Engineer: The target is a DUF4288 domain-containing protein from Pseudomonadota. The site mixes strand backbone, hydrophobic side chains and charged groups. How does a minibinder cover the greasy parts while satisfying the polar ones?

Target: MTWFAAHIIIGMKPQNATGQPISVYENVILIEAPSSHEAHSAATKIGQAQAELDDNLTIDGIPAKRIFAGIRKIISISNPYPLNQDEDQPISGTEITYSEFEVENDQALYQLASGEEIYINYIE

Starting binder: MKKFTVEEAVELAEEMARARGIDLEKVTIKHFRAGGFIFVEVEPKDGSYDEDIEFIVMVYEAEQ

Predicted starting complex, target first:
């Protein structure tokens, strides 16, 4: 078992918008798994669950939905100093950071999520 | 047990990157804190994903 950071791409798209920039959350989730393949599978389930939230999402008053676009990358985590049972433990499934930015369109959203190089503007 | 300041955690990540043969001039080093840990991410400056270069160091954070 090792630790990974999975970069989950969630798009926030107003339902009546076409050709508009898409707001993106890149959520970084801490995952304990035996391999990067299994970490990817776990991250996919988390991303699908985030997109399936049935809430009243709006962007500037316009109904919007979350789109799970994919897993941008899975990065192995090195913990060169042993974890101490007497201290706090890392928890698998925990979001450890996030970024918020925009991409130009749906194509850019899926290019980002597939790990392709694109230009982005970070908001946060 | 060793706990780190942000500066110490960044220095550790740089040393580990050097040990892996990574050219520090070609990477960006970022950090973030979560749950009593410091995470230091080493990634290519050009925004590409390269699993032979990208890694994260996780260490316990020292009290400020």
């Amino acid at each position: 078992m090792t630790w990974f950071a999975a970069h989950i791409i969630i798009g926030m798209k107003p339902q009546n918008a076409t050709g508009q920039p898409i707001s993106v959350y890149e959520n970084v989730i801490l995952i304990e798994a035996p391999s990067s393949h299994e970490a990817h599978s776990a991250a996919t389930k988390i991303g699908q669950a985030q997109a399936e939230l049935d809430d009243n999402l709006t962007i500037d008053g316009i109904p919007a939905k979350r789109i799970f676009a994919g897993i941008r990358k899975i990065i192995s985590i090195s913990n060169p100093y042993p974890l101490n049972q007497d201290e706090d433990q890392p928890i698998s499934g925990t979001e450890i950071t996030y970024s918020e930015f925009e991409v130009e369109n749906d194509q850019a959203l899926y290019q980002l999520a597939s790990g392709e190089e694109i230009y982005i503007n970070y908001i946060e | 047990m060793k706990k780190f300041t942000v500066e110490e955690a960044v220095e550790l990540a740089e040393e580990m990157a050097r040990a892996r043969g990574i050219d520090l001039e070609k990477v960006t080093i970022k950090h973030f804190r979560a749950g009593g840990f410091i995470f230091v991410e080493v990634e290519p400056k050009d925004g590409s994903y390269d699993e032979d270069i990208e890694f994260i160091v996780m260490v316990y954070e020292a009290e400020q």

Analyst: The starting design hydrogen-bonds its third strand to the target's backbone at Ser76 and Ser78, with nonpolar side chains nearby and acidic ones facing target Lys73. All structures and binding changes here are computed predictions, not measurements.

Engineer: In the first trial, is there any binding penalty from F32A?

Analyst: Yes, a large predicted penalty. Phe32, on the binder's first strand, rests against target Ile96 and Thr97. With alanine, no reliable pose emerges, probably because a methyl cannot cover that surface.

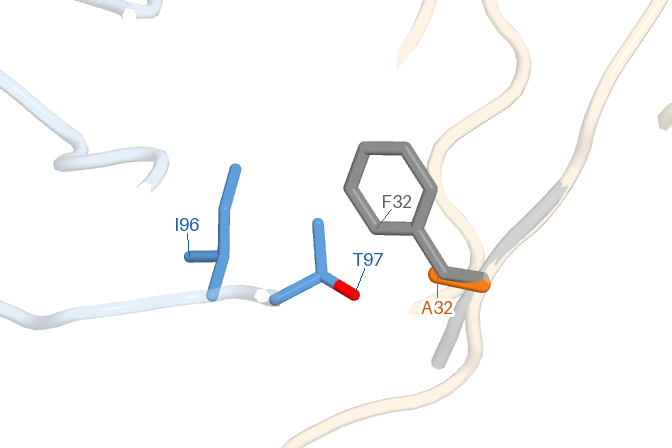
F32A beside target Ile96 and Thr97, with the old side chain gray, the new one orange and target residues blue. Only one of the repeated predictions is pictured each time, with dashes for its possible hydrogen bonds; a bond that most other predictions lack is treated as absent in the text.

Engineer: What does M58S do to the strength of the complex?

Analyst: It is predicted to weaken it greatly. Binder Met58, on the third strand, touches target Trp3, Ile77, Asn79 and Pro90 while its backbone pairs with Ser78. Serine could keep that pairing but would leave the space unfilled, which may be why the placement becomes uncertain.

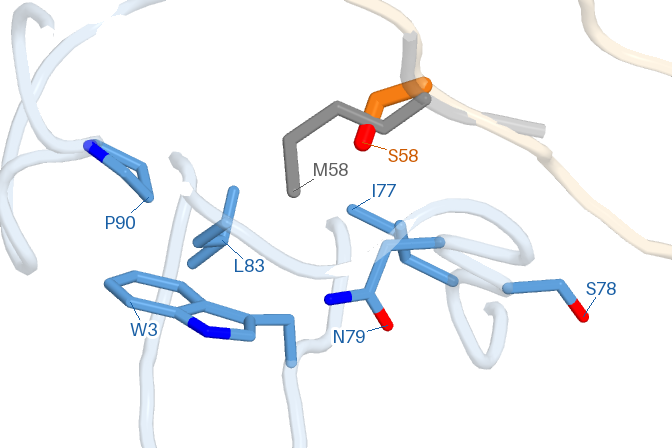
M58S with target Trp3, Ile77, Ser78, Asn79 and Pro90.

Engineer: What happens to binding in the I56K variant?

Analyst: It likely falls sharply. Binder Ile56 lies against target Ile75 and Ile77 and makes backbone hydrogen bonds to Ser76 and Ser78. The lysine variant has no dependable pose; burying a charge between isoleucines is presumably costly.

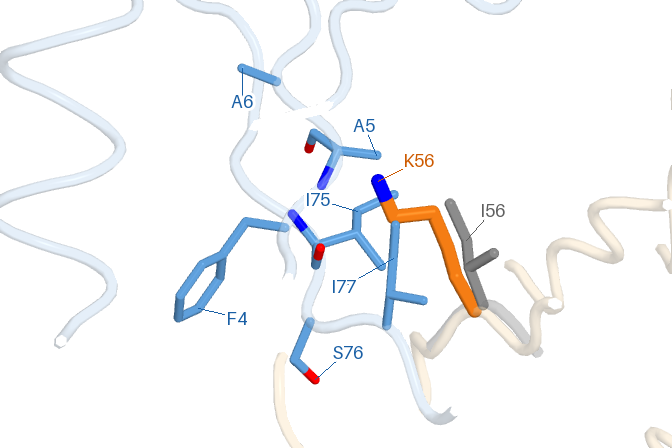
I56K with target Ile75, Ser76 and Ile77.

Engineer: What's the verdict on Y49A?

Analyst: Neutral, with predicted binding about unchanged. Tyr49, in a binder loop, leans on target Lys73 and hydrogen-bonds to the backbone of Ile74. Alanine keeps neither contact, so they seem dispensable. The starting design remains the best so far.

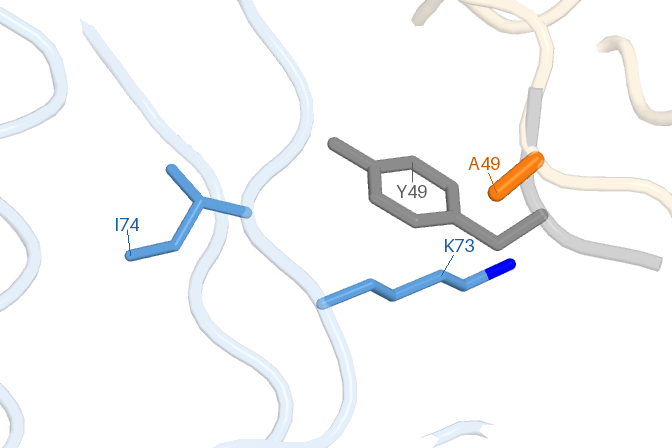
Y49A beside target Lys73 and Ile74.

Engineer: Does E41D carry a binding penalty?

Analyst: None; the model gives it a bonus. Glu41, on the binder's second strand, forms a salt bridge with target Lys73 and touches Ile75. The shorter aspartate makes no lasting contact, while binder Leu12 gains target Tyr81 and binder Tyr49 gains Ile75. Perhaps the binder settles better with less crowding. This becomes the best design so far.

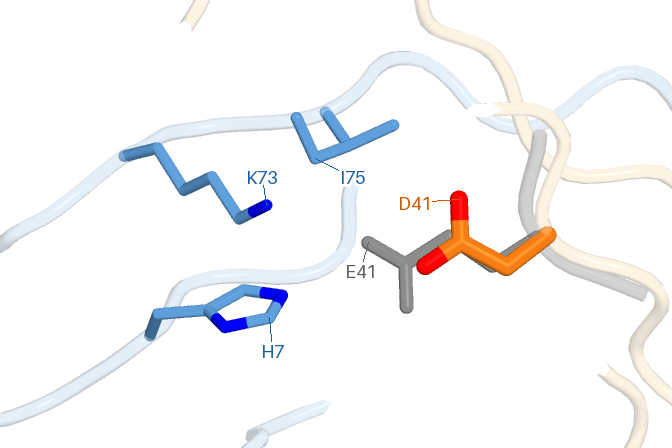
E41D with target His7, Lys73 and Ile75.

Engineer: What does F4G+E43Y+E54M do to that complex?

Analyst: It weakens it severely in the prediction. Binder Phe4 lies on target Tyr81, binder Glu43 and Glu54 both pair with target Lys73, and Glu54 also touches Ile75. The variant cannot be placed reliably. Losing a ring and both charges could each matter, but their effects are inseparable here.

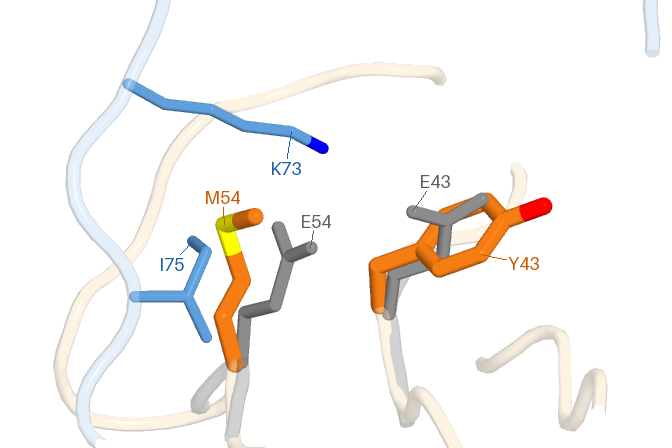
E43Y and E54M near target Lys73 and Ile75.

Engineer: How does binding respond to F37V+Y49Q+F55Y?

Analyst: It likely drops steeply. Phe37, on the binder's second strand, covers target Leu83, Gln89 and Pro90. Binder Tyr49 meets target Lys73, Ile74 and Ile75, while binder Phe55 only grazes the target strand. No convincing pose remains. Shrinking Phe37 is a plausible cause, though this trial doesn't isolate it.

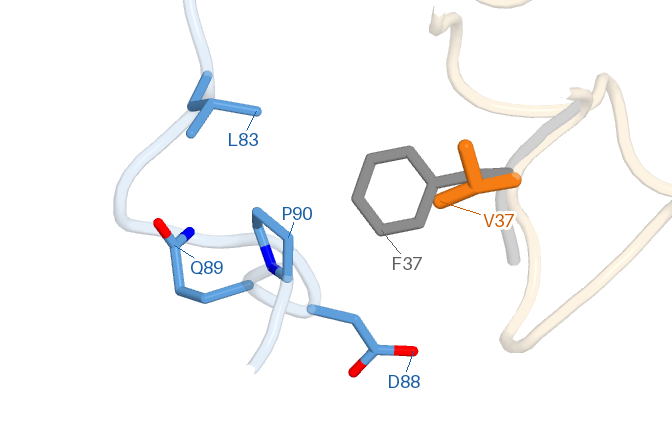
F37V with target Leu83, Gln89 and Pro90.

Engineer: And the verdict on M16Q+G35Q+Y49I?

Analyst: Favourable: predicted binding improves. In the binder's helix, Met16 only brushes target Ser78 and Pro80, whereas Gln16 hydrogen-bonds to Ser78. In the loops, Gln35 adds a hydrogen bond to target Thr94 where glycine had no stable contact, and Ile49 trades tyrosine's contacts for packing against target Arg72, Lys73 and Gly115.

Binder Glu51 now bonds to the backbone of target Ile74, and binder Leu12 reaches target Pro80. Meanwhile, binder Arg20 loses its bond to Ser78, Val57 leaves Pro80, and Glu54 stops packing on Lys73. No single mutation can take the credit, and all three join E41D in the best design so far.

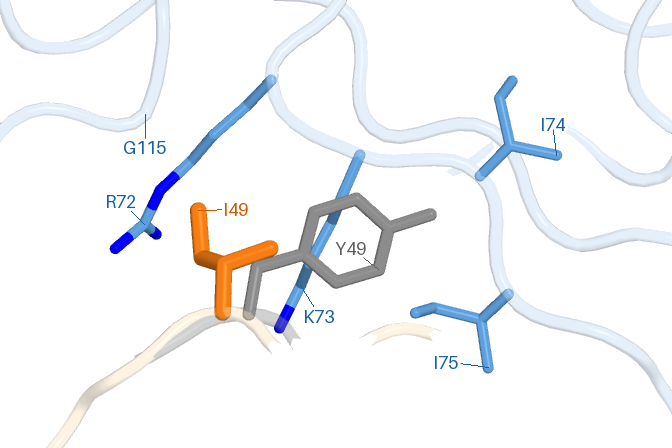
Y49I with target Arg72, Lys73, Ile74, Ile75 and Gly115.

Engineer: Is there a penalty for I49K?

Analyst: Yes, a heavy one in the model. Binder Ile49's contacts with target Arg72, Lys73 and Gly115 vanish, binder Glu51 lets go of Ile74, and binder Met58 loses Asn79. Since alanine was tolerated here earlier, repulsion from the target's positive charges seems a better explanation than lost packing alone.

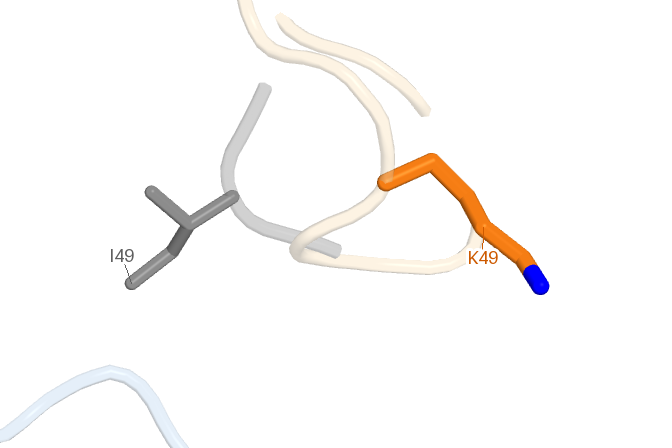
I49K, with no target residue near enough to draw.

Engineer: What does F39Y do to the complex's strength?

Analyst: It is expected to weaken it substantially. Phe39, on the binder's second strand, sits against target Ile96. Tyrosine adds only a hydroxyl, yet the pose becomes unreliable, suggesting this nonpolar spot offers it neither room nor a partner.

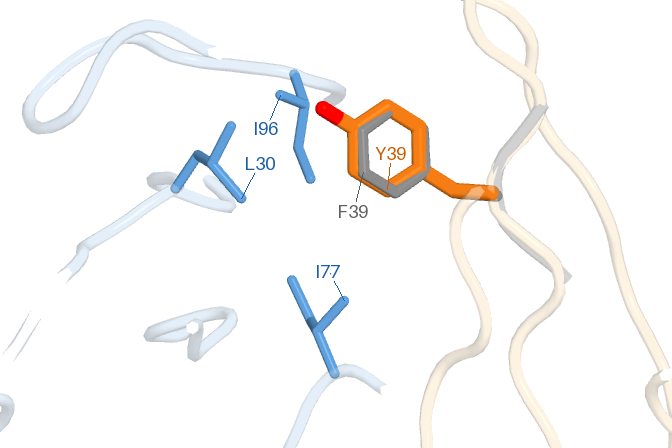
F39Y with target Leu30, Ile77 and Ile96.

Engineer: What happens to binding with K2L+R20Q+F39T?

Analyst: It likely goes down a long way. Binder Lys2 touches target Tyr81, binder Arg20 skims Ser78, and binder Phe39 covers Ile96. The variant finds no trustworthy placement. Threonine may be too small and polar for that last job, but the other mutations could contribute.

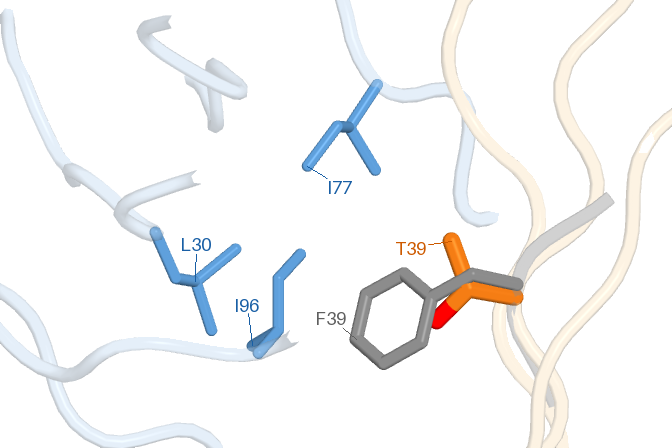
F39T with target Leu30, Ile77 and Ile96.

Engineer: What's the verdict on E54R?

Analyst: Strongly unfavourable, with much weaker predicted binding. Glu54, in a binder loop, pairs with target Lys73 and touches Ile75. Arginine leaves the pose unresolved, probably because it turns attraction into repulsion.

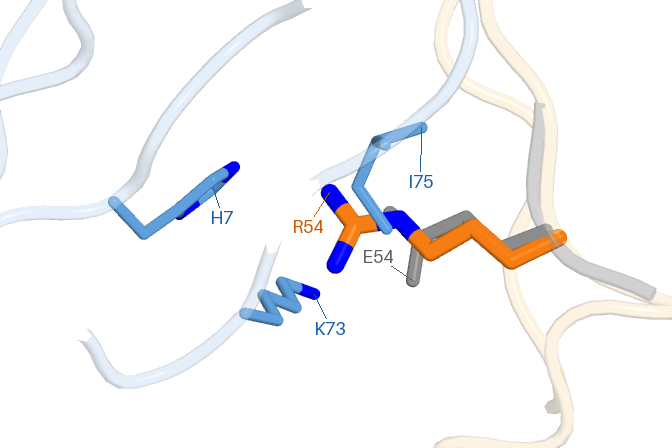
E54R with target His7, Lys73 and Ile75.

Engineer: Any binding cost to Q35S?

Analyst: None predicted, and no bonus either. Serine drops binder Gln35's hydrogen bond to target Thr94, so that bond seems to contribute little. The best design so far keeps glutamine.

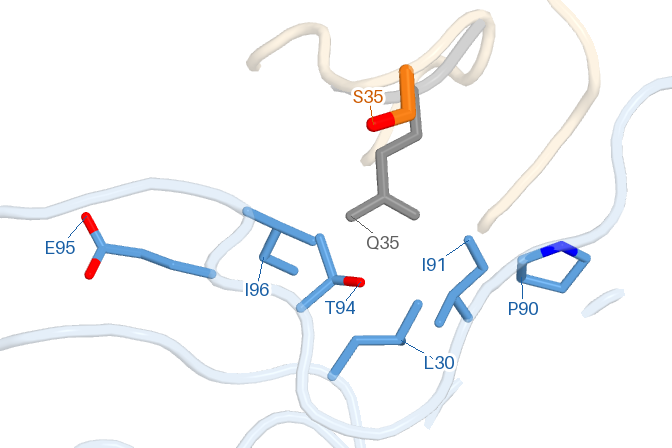
Q35S with target Ile91, Thr94 and Ile96.

Engineer: How does V40A affect the strength of the complex?

Analyst: It is predicted to strengthen it. Neither valine nor alanine at this position on the binder's second strand holds a contact with the target. Binder Val57 regains target Pro80, but the contacts don't really explain the gain. V40A joins the best design so far.

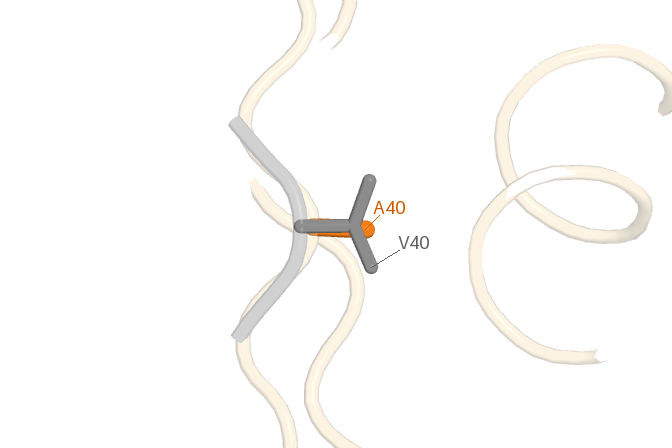
V40A, with no target residue within drawing range.

Engineer: Where does binding go with R20W+I56V+Y60W?

Analyst: Far down, according to the model. Binder Trp20 loses arginine's faint contact with target Ser78. Binder Val56 keeps the backbone bonds and target Ile77 but no longer reaches Ile75. Binder Trp60 merely touches target Asp88, whereas tyrosine bonded to its backbone and lay against Leu83 and Glu87.

Binder Met1, Lys3 and Gln16 also lose contacts with target Asn84, Glu87 and Ser78, respectively, although binder Glu54 regains packing on Lys73. Intact strand pairing appears insufficient, but no one mutation can be blamed.

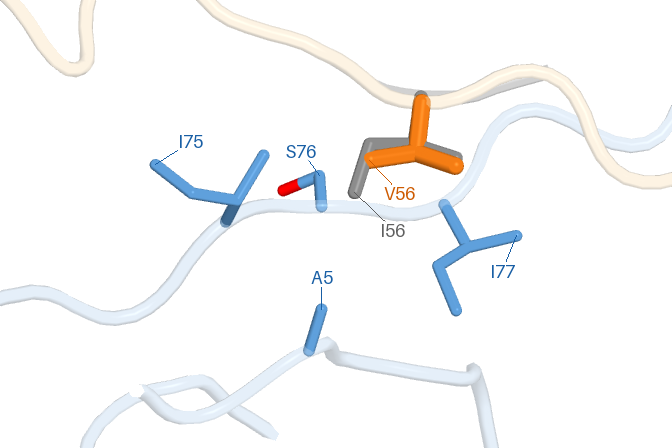
I56V with target Ala5, Ile75, Ser76 and Ile77.

Engineer: And the verdict on F37A?

Analyst: Unfavourable, with far weaker computed binding. Alanine removes the binder ring covering target Leu83, Gln89 and Pro90, and no credible pose survives. That supports the earlier suspicion that this position needs bulk.

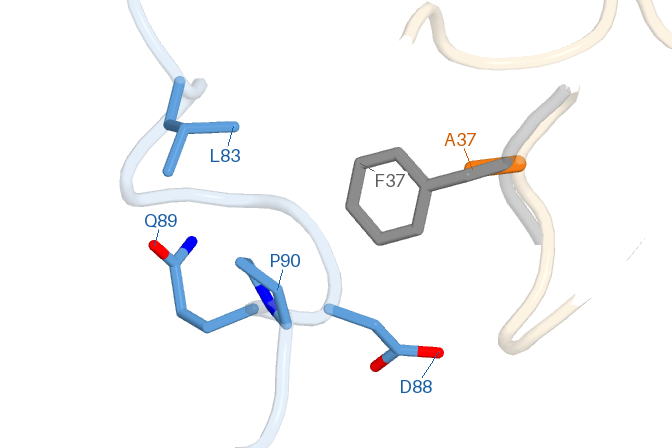
F37A with target Leu83, Gln89 and Pro90.

Engineer: Which design comes out best overall?

Analyst: The one carrying M16Q+G35Q+V40A+E41D+Y49I. Its predicted binding is far better than the start's, and its interface is modelled with confidence.

Final binder: MKKFTVEEAVELAEEQARARGIDLEKVTIKHFRAQGFIFADVEPKDGSIDEDIEFIVMVYEAEQ

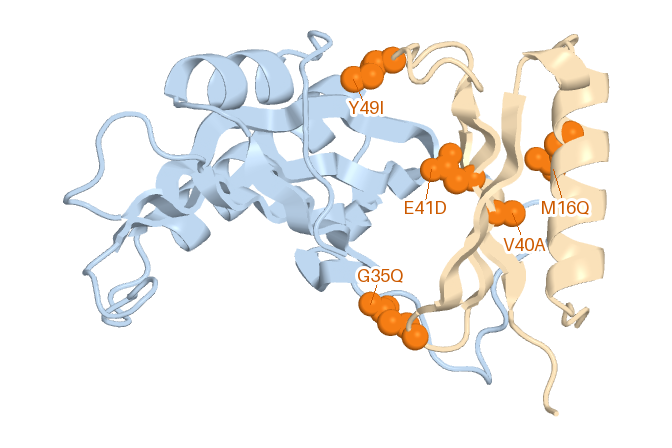
The final complex, with the target pale blue, the binder pale orange and side chains that differ from the start as orange spheres.

Engineer: So what does this target want from a binder?

Analyst: The predictions favor a strand paired with target Ser76 and Ser78, supported by hydrophobic side chains: binder Ile56 against target Ile75 and Ile77, and binder Met58 against Ile77 and Pro90. They favor phenylalanine at binder positions 32 and 39 over target Ile96, and at 37 over Leu83 and Pro90.

Near target Lys73, they favor glutamate at binder position 54, the shorter aspartate at 41 and an uncharged residue at 49. Position 35 accepts glutamine or serine, and 40 prefers alanine to valine. They argue against shrinking the hydrophobic anchors, adding a hydroxyl at 39, or placing positive charge at 49, 54 or 56.